# Side chains at the interface between a minibinder and a MarR family regulator

The target, a MarR family winged helix-turn-helix transcriptional regulator from Paenarthrobacter, had this sequence: MPDAIKSNLQAEINGRLTTLVNRANSLIIESVNEALQDFELTPTQYASLAMLGCNQGISSAKLARLVNVTPQSMGTIVSKFEERALVTRQPAEIHSRVMTLTLTKQGFKLMQAADDAVRIIERRITGSFSQAEIELFKALLRRIGDTETV

The starting design was a 65-residue minibinder: MDVMDLFFEIFEELAPSHKSPDESFAQAIQAELKRRNPEWSFEDVEDVFADGWYEYKKTGRGVKF

Predicted complex (target, then binder):
């Protein structure tokens, strides 16, 4: 293959949306995982605490739906949160057979500290963008996420 | 019958046909909960399943794999 053709093909591949998004995703995930390491949280565990903070008193099955994991996976997460005194689990009402979840004070403080660390990552990623660029980029990403593909 | 006892009745019936407590086993339990209680919503099934699965993992009640 002539050197000029090889150079053009590499430039095309490196400029493809799929290549750029994959690289960006890998860097973001690495950064978020590193930021959450000091809190001993996975990204899913962080998302679970944050979502529970917005939705106190919900079942673990509902929390699983909100963060898009299976009920059994959420049960494992909730068990670990209980061991760390981050959540409490109690009946919804006096005769309810449904258990609900509430953040403890410790859980709320950990969630806030973890969220602060994640927000620093967000600012670094978007630090060179204008506000208009950020809003456009988010809108385009949402459109990709809404696309039904074969 | 208590919904927790129902969960473990189904758990014990299905466990011999599975090698591990994996997603296939979890889905089979939920399907059987729905089949025995067709008036339950899918959210009702998930709530009963999630609480039963939590009890299984916390206490070791049920068949060991």
């Amino acid at each position: 293959m002539p050197d000029a053709i090889k150079s053009n093909l590499q430039a095309e591949i490196n400029g493809r949306l799929t290549t750029l998004v994959n690289r960006a995703n890998s860097l973001i995930i690495e950064s978020v995982n590193e930021a959450l390491q000091d809190f001993e949280l996975t990204p899913t565990q962080y998302a679970s605490l944050a979502m529970l903070g917005c939705n106190q008193g919900i079942s673990s099955a509902k929390l699983a739906r909100l963060v898009n994991v299976t009920p059994q996976s959420m049960g494992t997460i909730v068990s670990k949160f209980e061991e760390r005194a981050l959540v409490t689990r109690q009946p919804a009402e006096i005769h309810s057979r449904v258990m609900t979840l509430t953040l403890t004070k410790q859980g709320f403080k950990l969630m806030q500290a973890a969220d602060d660390a994640v927000r620093i990552i967000e600012r670094r990623i978007t630090g060179s963008f204008s506000q208009a660029e950020i809003e456009l980029f988010k809108a385009l990403l949402r459109r990709i996420g809404d696309t039904e593909t074969v | 019958m208590d919904v927790m006892d129902l969960f473990f009745e189904i758990f014990e019936e299905l466990a011999p046909s599975h090698k591990s407590p994996d997603e296939s086993f979890a889905q089979a339990i939920q399907a059987e909960l729905k089949r025995r209680n067709p008036e339950w919503s899918f959210e009702d099934v998930e709530d009963v399943f999630a609480d039963g699965w939590y009890e299984y993992k916390k206490t070791g009640r049920g068949v060991k794999f």

The site on the target combined a helical surface, including Ala61, Arg65, Pro71, Gln72, Gly75, Ser79 and Glu82, with strand residues Arg89 and Met99 and loop residues Ser59, Thr70, Arg97 and Val98. The binder met it mainly with its third helix, with further contacts from the first and second. All structures and binding effects described here were computed, and none was measured.

Each variant was made from the running best, initially the starting design, and compared with it. Substitutions were always in the binder, and every residue mentioned with a number of 59 or higher belongs to the target.

## The third helix and the target's helical surface

The first variant changed Lys58 to Arg, and predicted binding was greatly reduced. Lys58, on the third helix, had formed a hydrogen bond with the target's Ser79, whereas the variant had no reliable pose. Arginine keeps the positive charge, so its broader tip and different hydrogen-bond geometry may have been the difficulty.

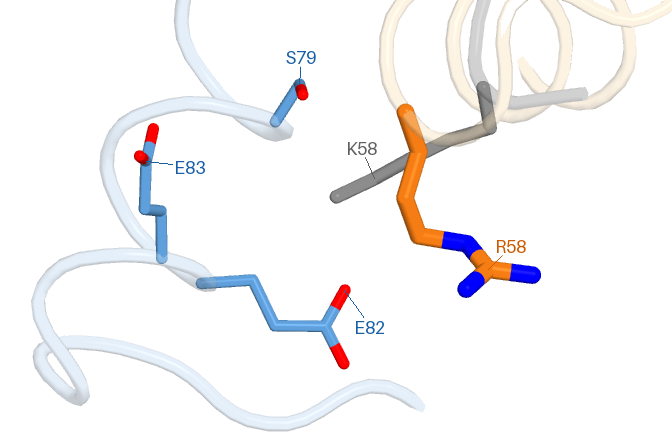
Lys58 to Arg near the target's Ser79, Glu82 and Glu83, with the old side chain gray, the new one orange and target residues blue. Each close-up shows one of several predicted models, with close polar atoms joined by dashes; only those that persist from model to model count as bonds in the text.

Combining Glu23 to Leu, Glu43 to Val and Glu46 to Pro gave a far poorer predicted binder. Glu23, on the second helix, had hydrogen-bonded to the target's Gln72. On the third helix, Glu43 had rested against Arg65 and Glu46 had formed a salt bridge with it. The replacements removed all three negative charges, and proline tends to disrupt helices. The complex could not be modelled with confidence, and no single substitution could be blamed.

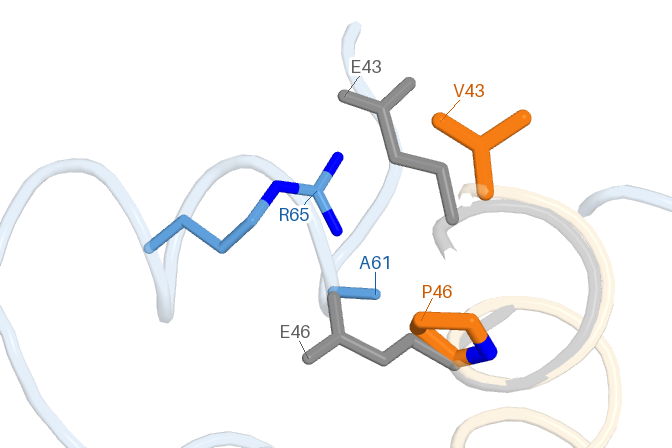
Glu46 to Pro and Glu43 to Val, laid onto the earlier design's pose, with the target's Ala61 and Arg65.

A variant with Ser20 to His, Phe42 to Glu and Ala50 to Gly scored far below the running best. Only Ala50 had made a steady contact, against the target's Ala61, and the new binding arrangement was uncertain. Glycine removes that methyl group and makes a helix more flexible. However, the changes at loop position 20 and third-helix position 42 could also have disturbed the binder's own fold.

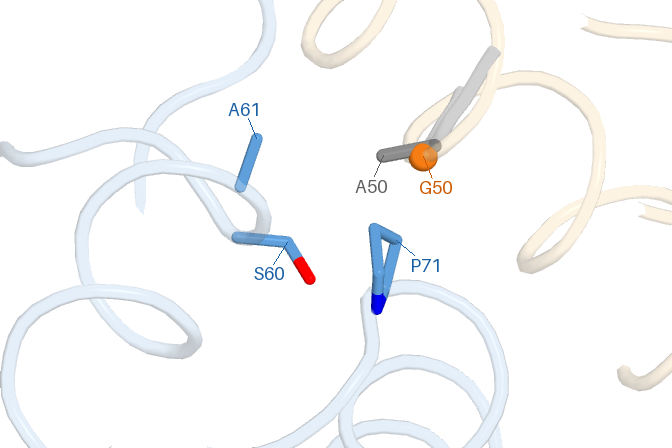
Ala50 to Gly beside the target's Ser60, Ala61 and Pro71.

On its own, Glu46 to Leu was predicted to be very harmful. No dependable pose remained where the glutamate had paired with the target's Arg65. Leucine is similar in size and sits comfortably in helices, which pointed to the missing carboxylate as the likely cause.

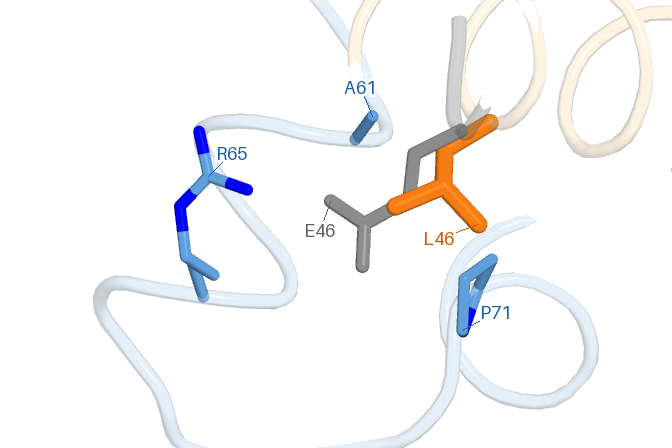
Glu46 to Leu with the target's Ala61, Arg65 and Pro71.

With Glu23 to Phe and Phe49 to Tyr, predicted binding fell steeply. Glu23 had hydrogen-bonded to the target's Gln72, while Phe49 had lain against Pro71 and Gln72. A phenyl ring cannot replace that hydrogen bond, and tyrosine adds a hydroxyl that needs both room and a polar partner. Either might have mattered, but the variant could not be placed reliably on the target.

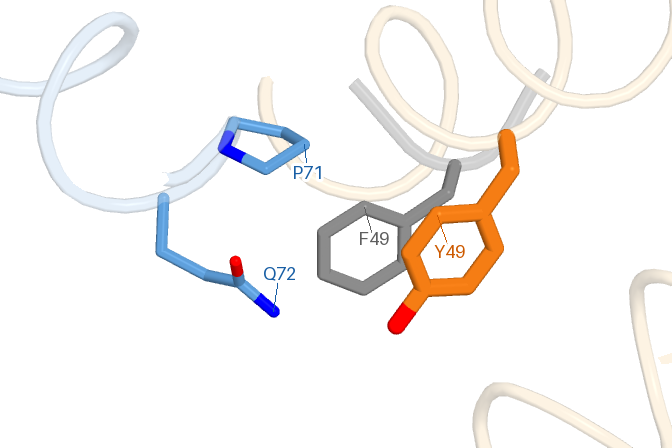
Phe49 to Tyr next to the target's Pro71 and Gln72.

Glu46 to Gln together with Phe49 to Tyr also scored below the running best, though less severely. The pose was again uncertain. Glutamine preserves the shape of glutamate and can hydrogen-bond, but it cannot form the salt bridge to the target's Arg65. Its effect could not be separated from that of the tyrosine at the Pro71 and Gln72 contact.

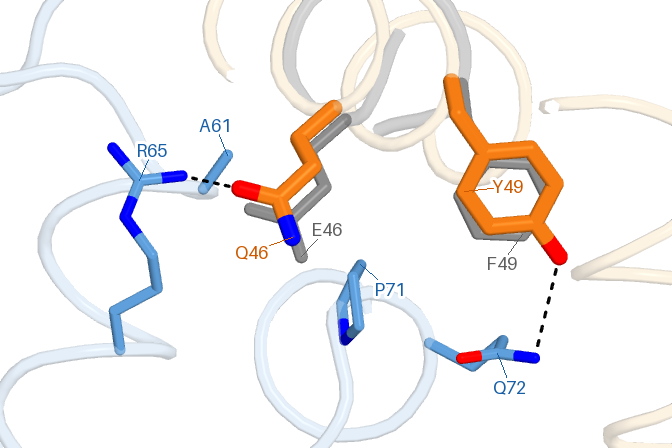
Phe49 to Tyr and Glu46 to Gln with the target's Ala61, Arg65, Pro71 and Gln72.

Changing only Glu43 to Lys produced a much poorer predicted binder, with no trustworthy pose. Glu43 had lain against the target's Arg65, so the substitution put a positive charge where it would probably be repelled. Alongside the leucine result at position 46, this suggested that Arg65 was best met by acidic residues on successive helical turns.

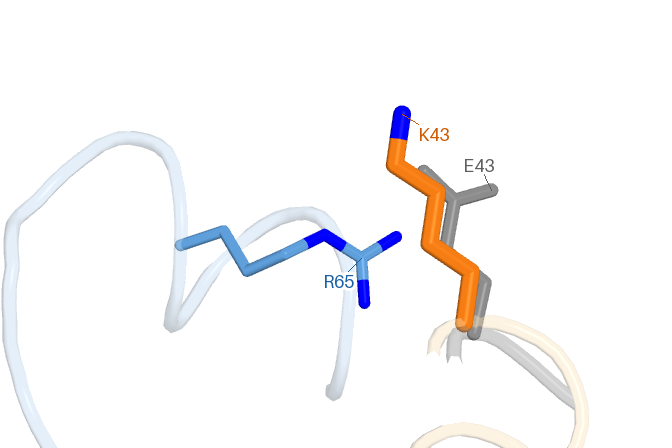
Glu43 to Lys beside the target's Arg65.

## Around the target's Gln72 and Gly75

Phe8 to Tyr with Glu23 to Asp was predicted to be helpful, and this variant became the running best. Position 8, in the first helix, had no steady target contact with either side chain. Asp23 kept the negative charge and the hydrogen bond to the target's Gln72 on a shorter side chain. These nearly identical contacts did not explain the gain.

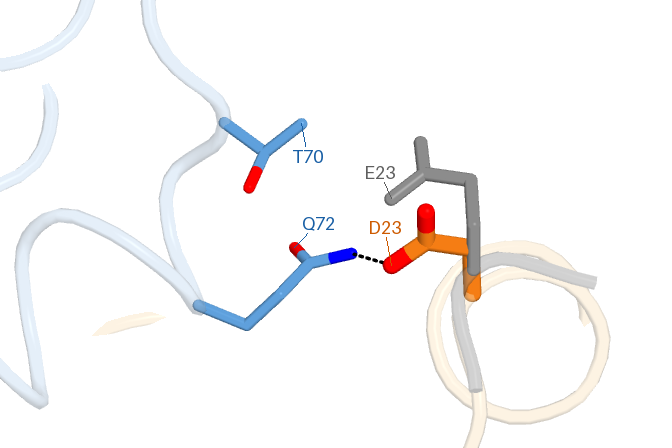
Glu23 to Asp near the target's Thr70 and Gln72.

Predicted binding was sharply reduced by Ala26 to Leu combined with Glu46 to Ala. Ala26, on the second helix, had only grazed the target's Gln72, and Glu46 had held its salt bridge to Arg65. The variant had no convincing pose. Leucine may have crowded the interface, although losing the charge at position 46 could have been enough by itself.

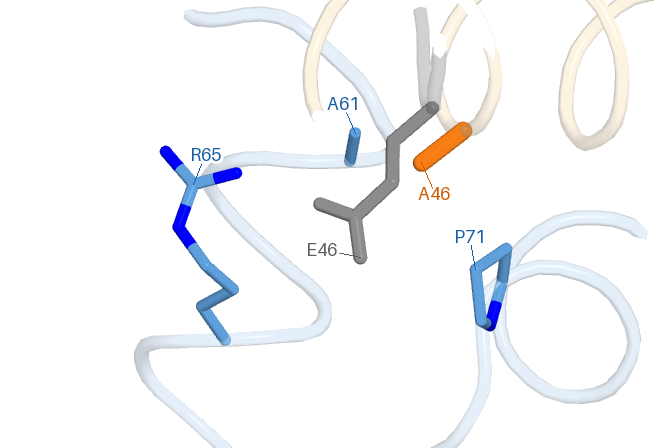
Glu46 to Ala with the target's Ala61, Arg65 and Pro71.

The next variant carried Asp22 to Asn, Asp23 to Glu and Tyr54 to Thr, and it scored above the running best and replaced it. Tyr54 had covered the target's Gly75, Val78, Ser79 and Arg89 and hydrogen-bonded to Glu82. The smaller Thr54 kept that packing but hydrogen-bonded to the backbone of Gly75 instead. Glycine leaves its backbone accessible, which may suit a short hydroxyl-bearing partner. Loop residue Asn22 now brushed Gln72, and the restored Glu23 lightly touched Thr70 and Gln72, without the hydrogen bond Asp23 had made.

Other contacts shifted too. The backbone of binder Pro21 gained a hydrogen bond to Gln72, Ala26 settled against Gln72, and Asp44 formed a salt bridge with Arg97, while Asp51 lost its salt bridge to Arg89. The improvement could be credited only to the three substitutions together.

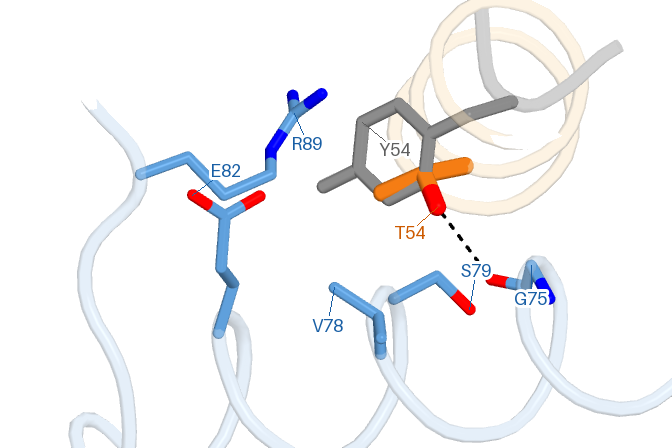
Tyr54 to Thr among the target's Gly75, Val78, Ser79, Glu82 and Arg89.

## The two sides of the third helix

Val48 to Tyr was predicted to be highly harmful. The valine had packed against Arg97 in a target loop, and with tyrosine the complex was no longer confidently modelled. Aromatic rings can stack on arginine, but this position may have had room only for a compact side chain.

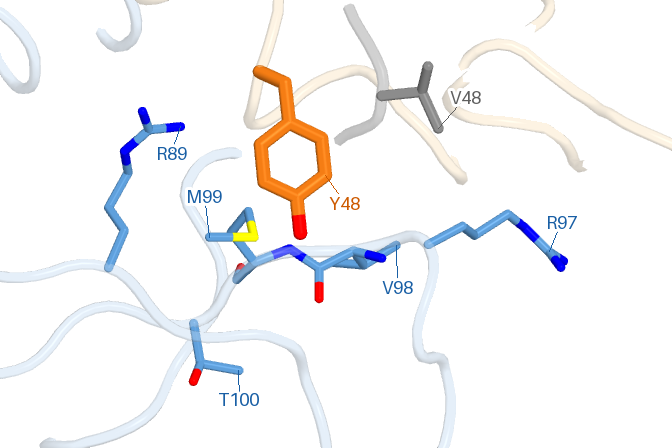
Val48 to Tyr, laid onto the earlier design's pose, with the target's Arg89, Arg97, Val98, Met99 and Thr100.

At the neighboring position, Phe49 to Leu made a better predicted binder, which became the running best. Phenylalanine had packed against the target's Pro71 and Gln72, whereas leucine barely reached them, and the backbone hydrogen bond from Pro21 to Gln72 disappeared. The contacts therefore did not account for the improvement. Possibly a smaller hydrophobic side chain let the helix sit more comfortably.

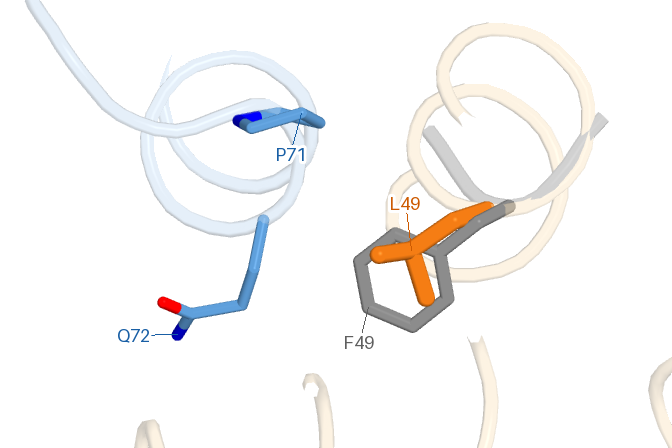
Phe49 to Leu beside the target's Pro71 and Gln72.

Predicted binding was essentially unchanged by Val3 to Ala, Pro21 to Glu and Glu55 to Gln, and these were not carried forward. On the first helix, Ala3 made lighter contact with the target's Arg97 than valine had. Loop position 21 skimmed Gln72 both before and after. On the third helix, Gln55 replaced a salt bridge to Arg89 with a hydrogen bond, suggesting that a neutral polar partner could serve there, at least in this combination.

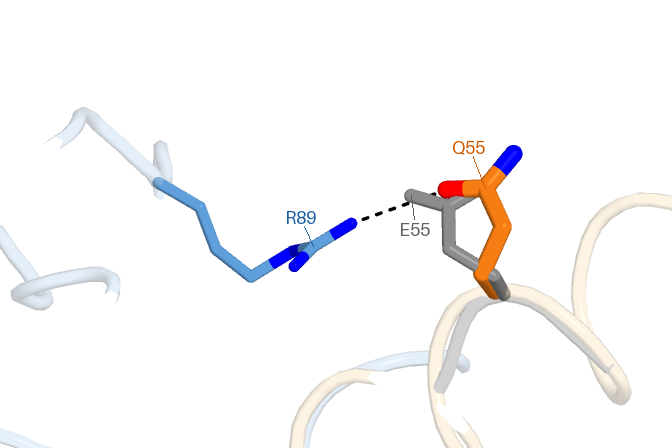
Glu55 to Gln with the target's Arg89.

Glu23 to Gln paired with Leu49 to Asn scored far below the running best and left the pose unresolved. Glu23 had been resting on the target's Thr70, with Leu49 lightly touching Pro71 and Gln72. Asparagine is close to leucine in size but is polar and less favorable in helices, so it may have suited this position poorly. The loss of charge at position 23 remained another possible cause.

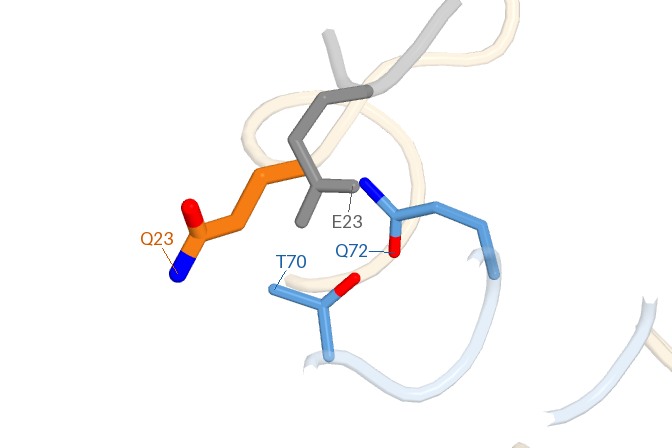
Glu23 to Gln near the target's Thr70 and Gln72.

Tested alone, Glu46 to Pro greatly reduced predicted binding. In the running best, Glu46 both formed the salt bridge to the target's Arg65 and packed on Pro71, while the variant had no credible pose. Proline probably strained the helix, and like every other replacement tried here it removed the negative charge.

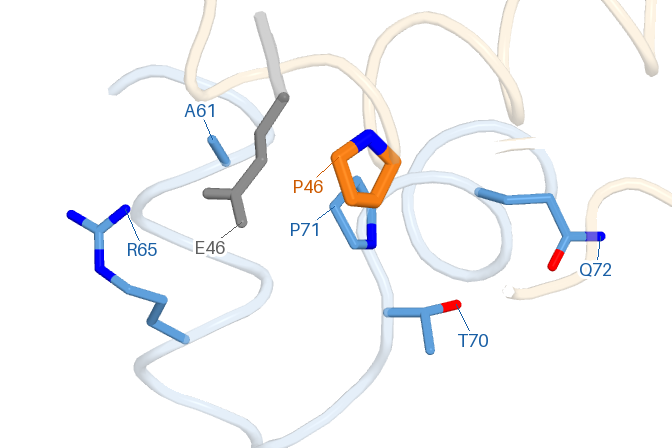
Glu46 to Pro, laid onto the earlier design's pose, with the target's Ala61, Arg65, Thr70, Pro71 and Gln72.

## Facing the target's strands and loops

Asp51 to Tyr with Glu55 to Asp yielded a far poorer predicted binder. Asp51 had packed on the target's Met99 and hydrogen-bonded to its backbone. Tyr51 lay against Met99 and Arg89 but lacked that bond. Asp55, though still acidic, lost the salt bridge to Arg89 and had no steady contact, presumably because it was too short. Binder Asp47 also lost its hydrogen bond to the Ser60 backbone and its packing on Val98. The ring's new contact apparently could not offset these losses.

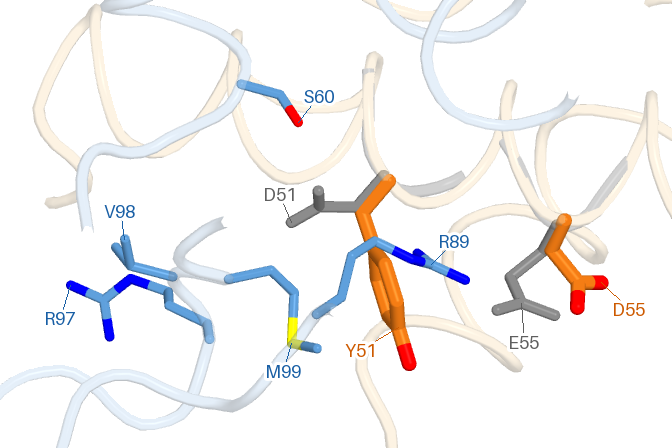
Asp51 to Tyr and Glu55 to Asp with the target's Ser60, Arg89, Arg97, Val98 and Met99.

The combination of Val3 to Ile and Glu55 to Leu was predicted to be harmful. Ile3 packed on the target's Arg97 as valine had, but Leu55 made no steady contact in place of the salt bridge to Arg89. Position 55 was thus the likelier cause, though it was not tested alone. The glutamine and aspartate variants also fitted a preference for a polar side chain long enough to reach Arg89.

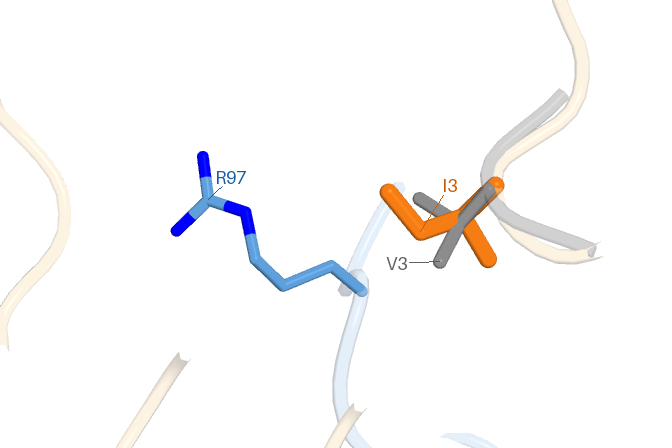
Val3 to Ile against the target's Arg97.

Val48 to Gln scored far below the running best. Glutamine exchanged valine's packing on the target's Arg97 for a hydrogen bond to that residue's backbone, and neighboring Asp47 lost its hydrogen bond to the Ser60 backbone. Like tyrosine, glutamine is longer and more polar than valine, and it may have displaced the helix. A new hydrogen bond did not guarantee a better fit.

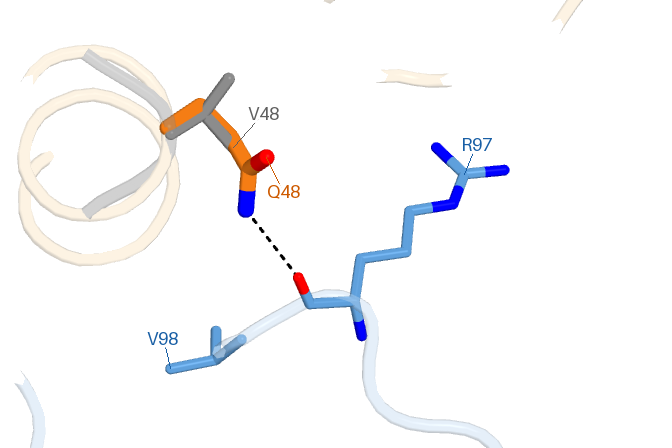
Val48 to Gln with the target's Arg97 and Val98.

For Val3 to Thr with Asp47 to Glu, predicted binding was much reduced. Thr3 still packed on the target's Arg97. Glu47 kept aspartate's hydrogen bond to Ser59 and its packing on Ala61 and Val98, but lost the hydrogen bonds to the backbone of Ser60 and Ala61. Binder Lys58 also came away from Ser79. Aspartate is well suited to accepting hydrogen bonds from backbone at the start of a helix, and an extra methylene probably spoiled that geometry, although a contribution from Thr3 could not be excluded.

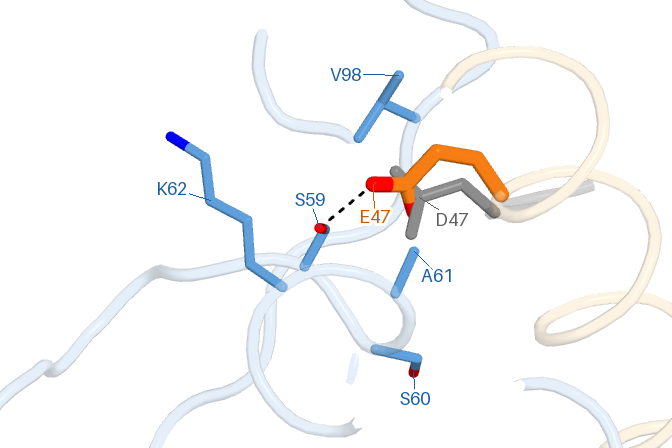
Asp47 to Glu among the target's Ser59, Ser60, Ala61, Lys62 and Val98.

## The interface as a whole

The best design overall was the one obtained with Phe49 to Leu: MDVMDLFYEIFEELAPSHKSPNESFAQAIQAELKRRNPEWSFEDVEDVLADGWTEYKKTGRGVKF

It differed from the start by Phe8 to Tyr, Asp22 to Asn, Phe49 to Leu and Tyr54 to Thr, with position 23 back at glutamate. It was a far better predicted binder than the starting design, and its interface was modelled with confidence.

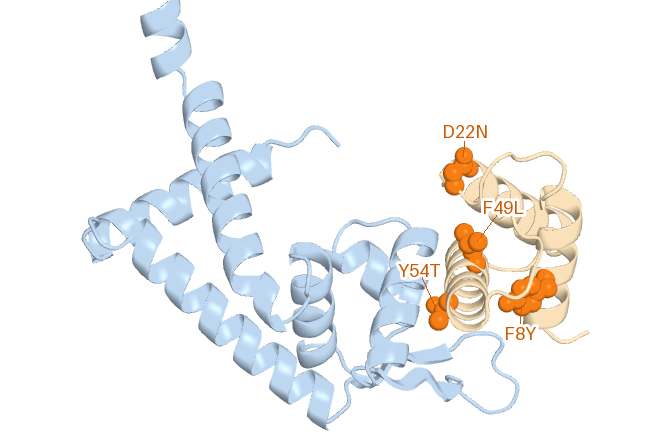
The final complex, with the target pale blue, the binder pale orange and side chains that differ from the start shown as orange spheres.

The predictions favored an interface carried by the binder's third helix, with acidic side chains facing the target's arginines: Glu43 and Glu46 at Arg65, Asp44 at Arg97, and Glu55 at Arg89, where glutamine also appeared acceptable. Short aspartates at positions 47 and 51 supplied hydrogen bonds to the target's backbone. Compact Val48 was preferred against Arg97, leucine over phenylalanine at position 49, and lysine over arginine at position 58, near Ser79 and Glu82. Thr54 fitted beside Gly75, though it was tested only in combination. Ala50 on Pro71, Trp53 across Gln72, Gly75 and Thr76, and Glu23 on Thr70 supplied further packing.

The predictions disfavored removing or reversing the negative charge near Arg65, putting proline in the third helix, and placing longer polar side chains at position 48. With less certainty, since those substitutions came in combinations, they also argued against enlarging Asp47 or Asp51, glycine at position 50, polar residues at position 49, and a short or nonpolar side chain at position 55.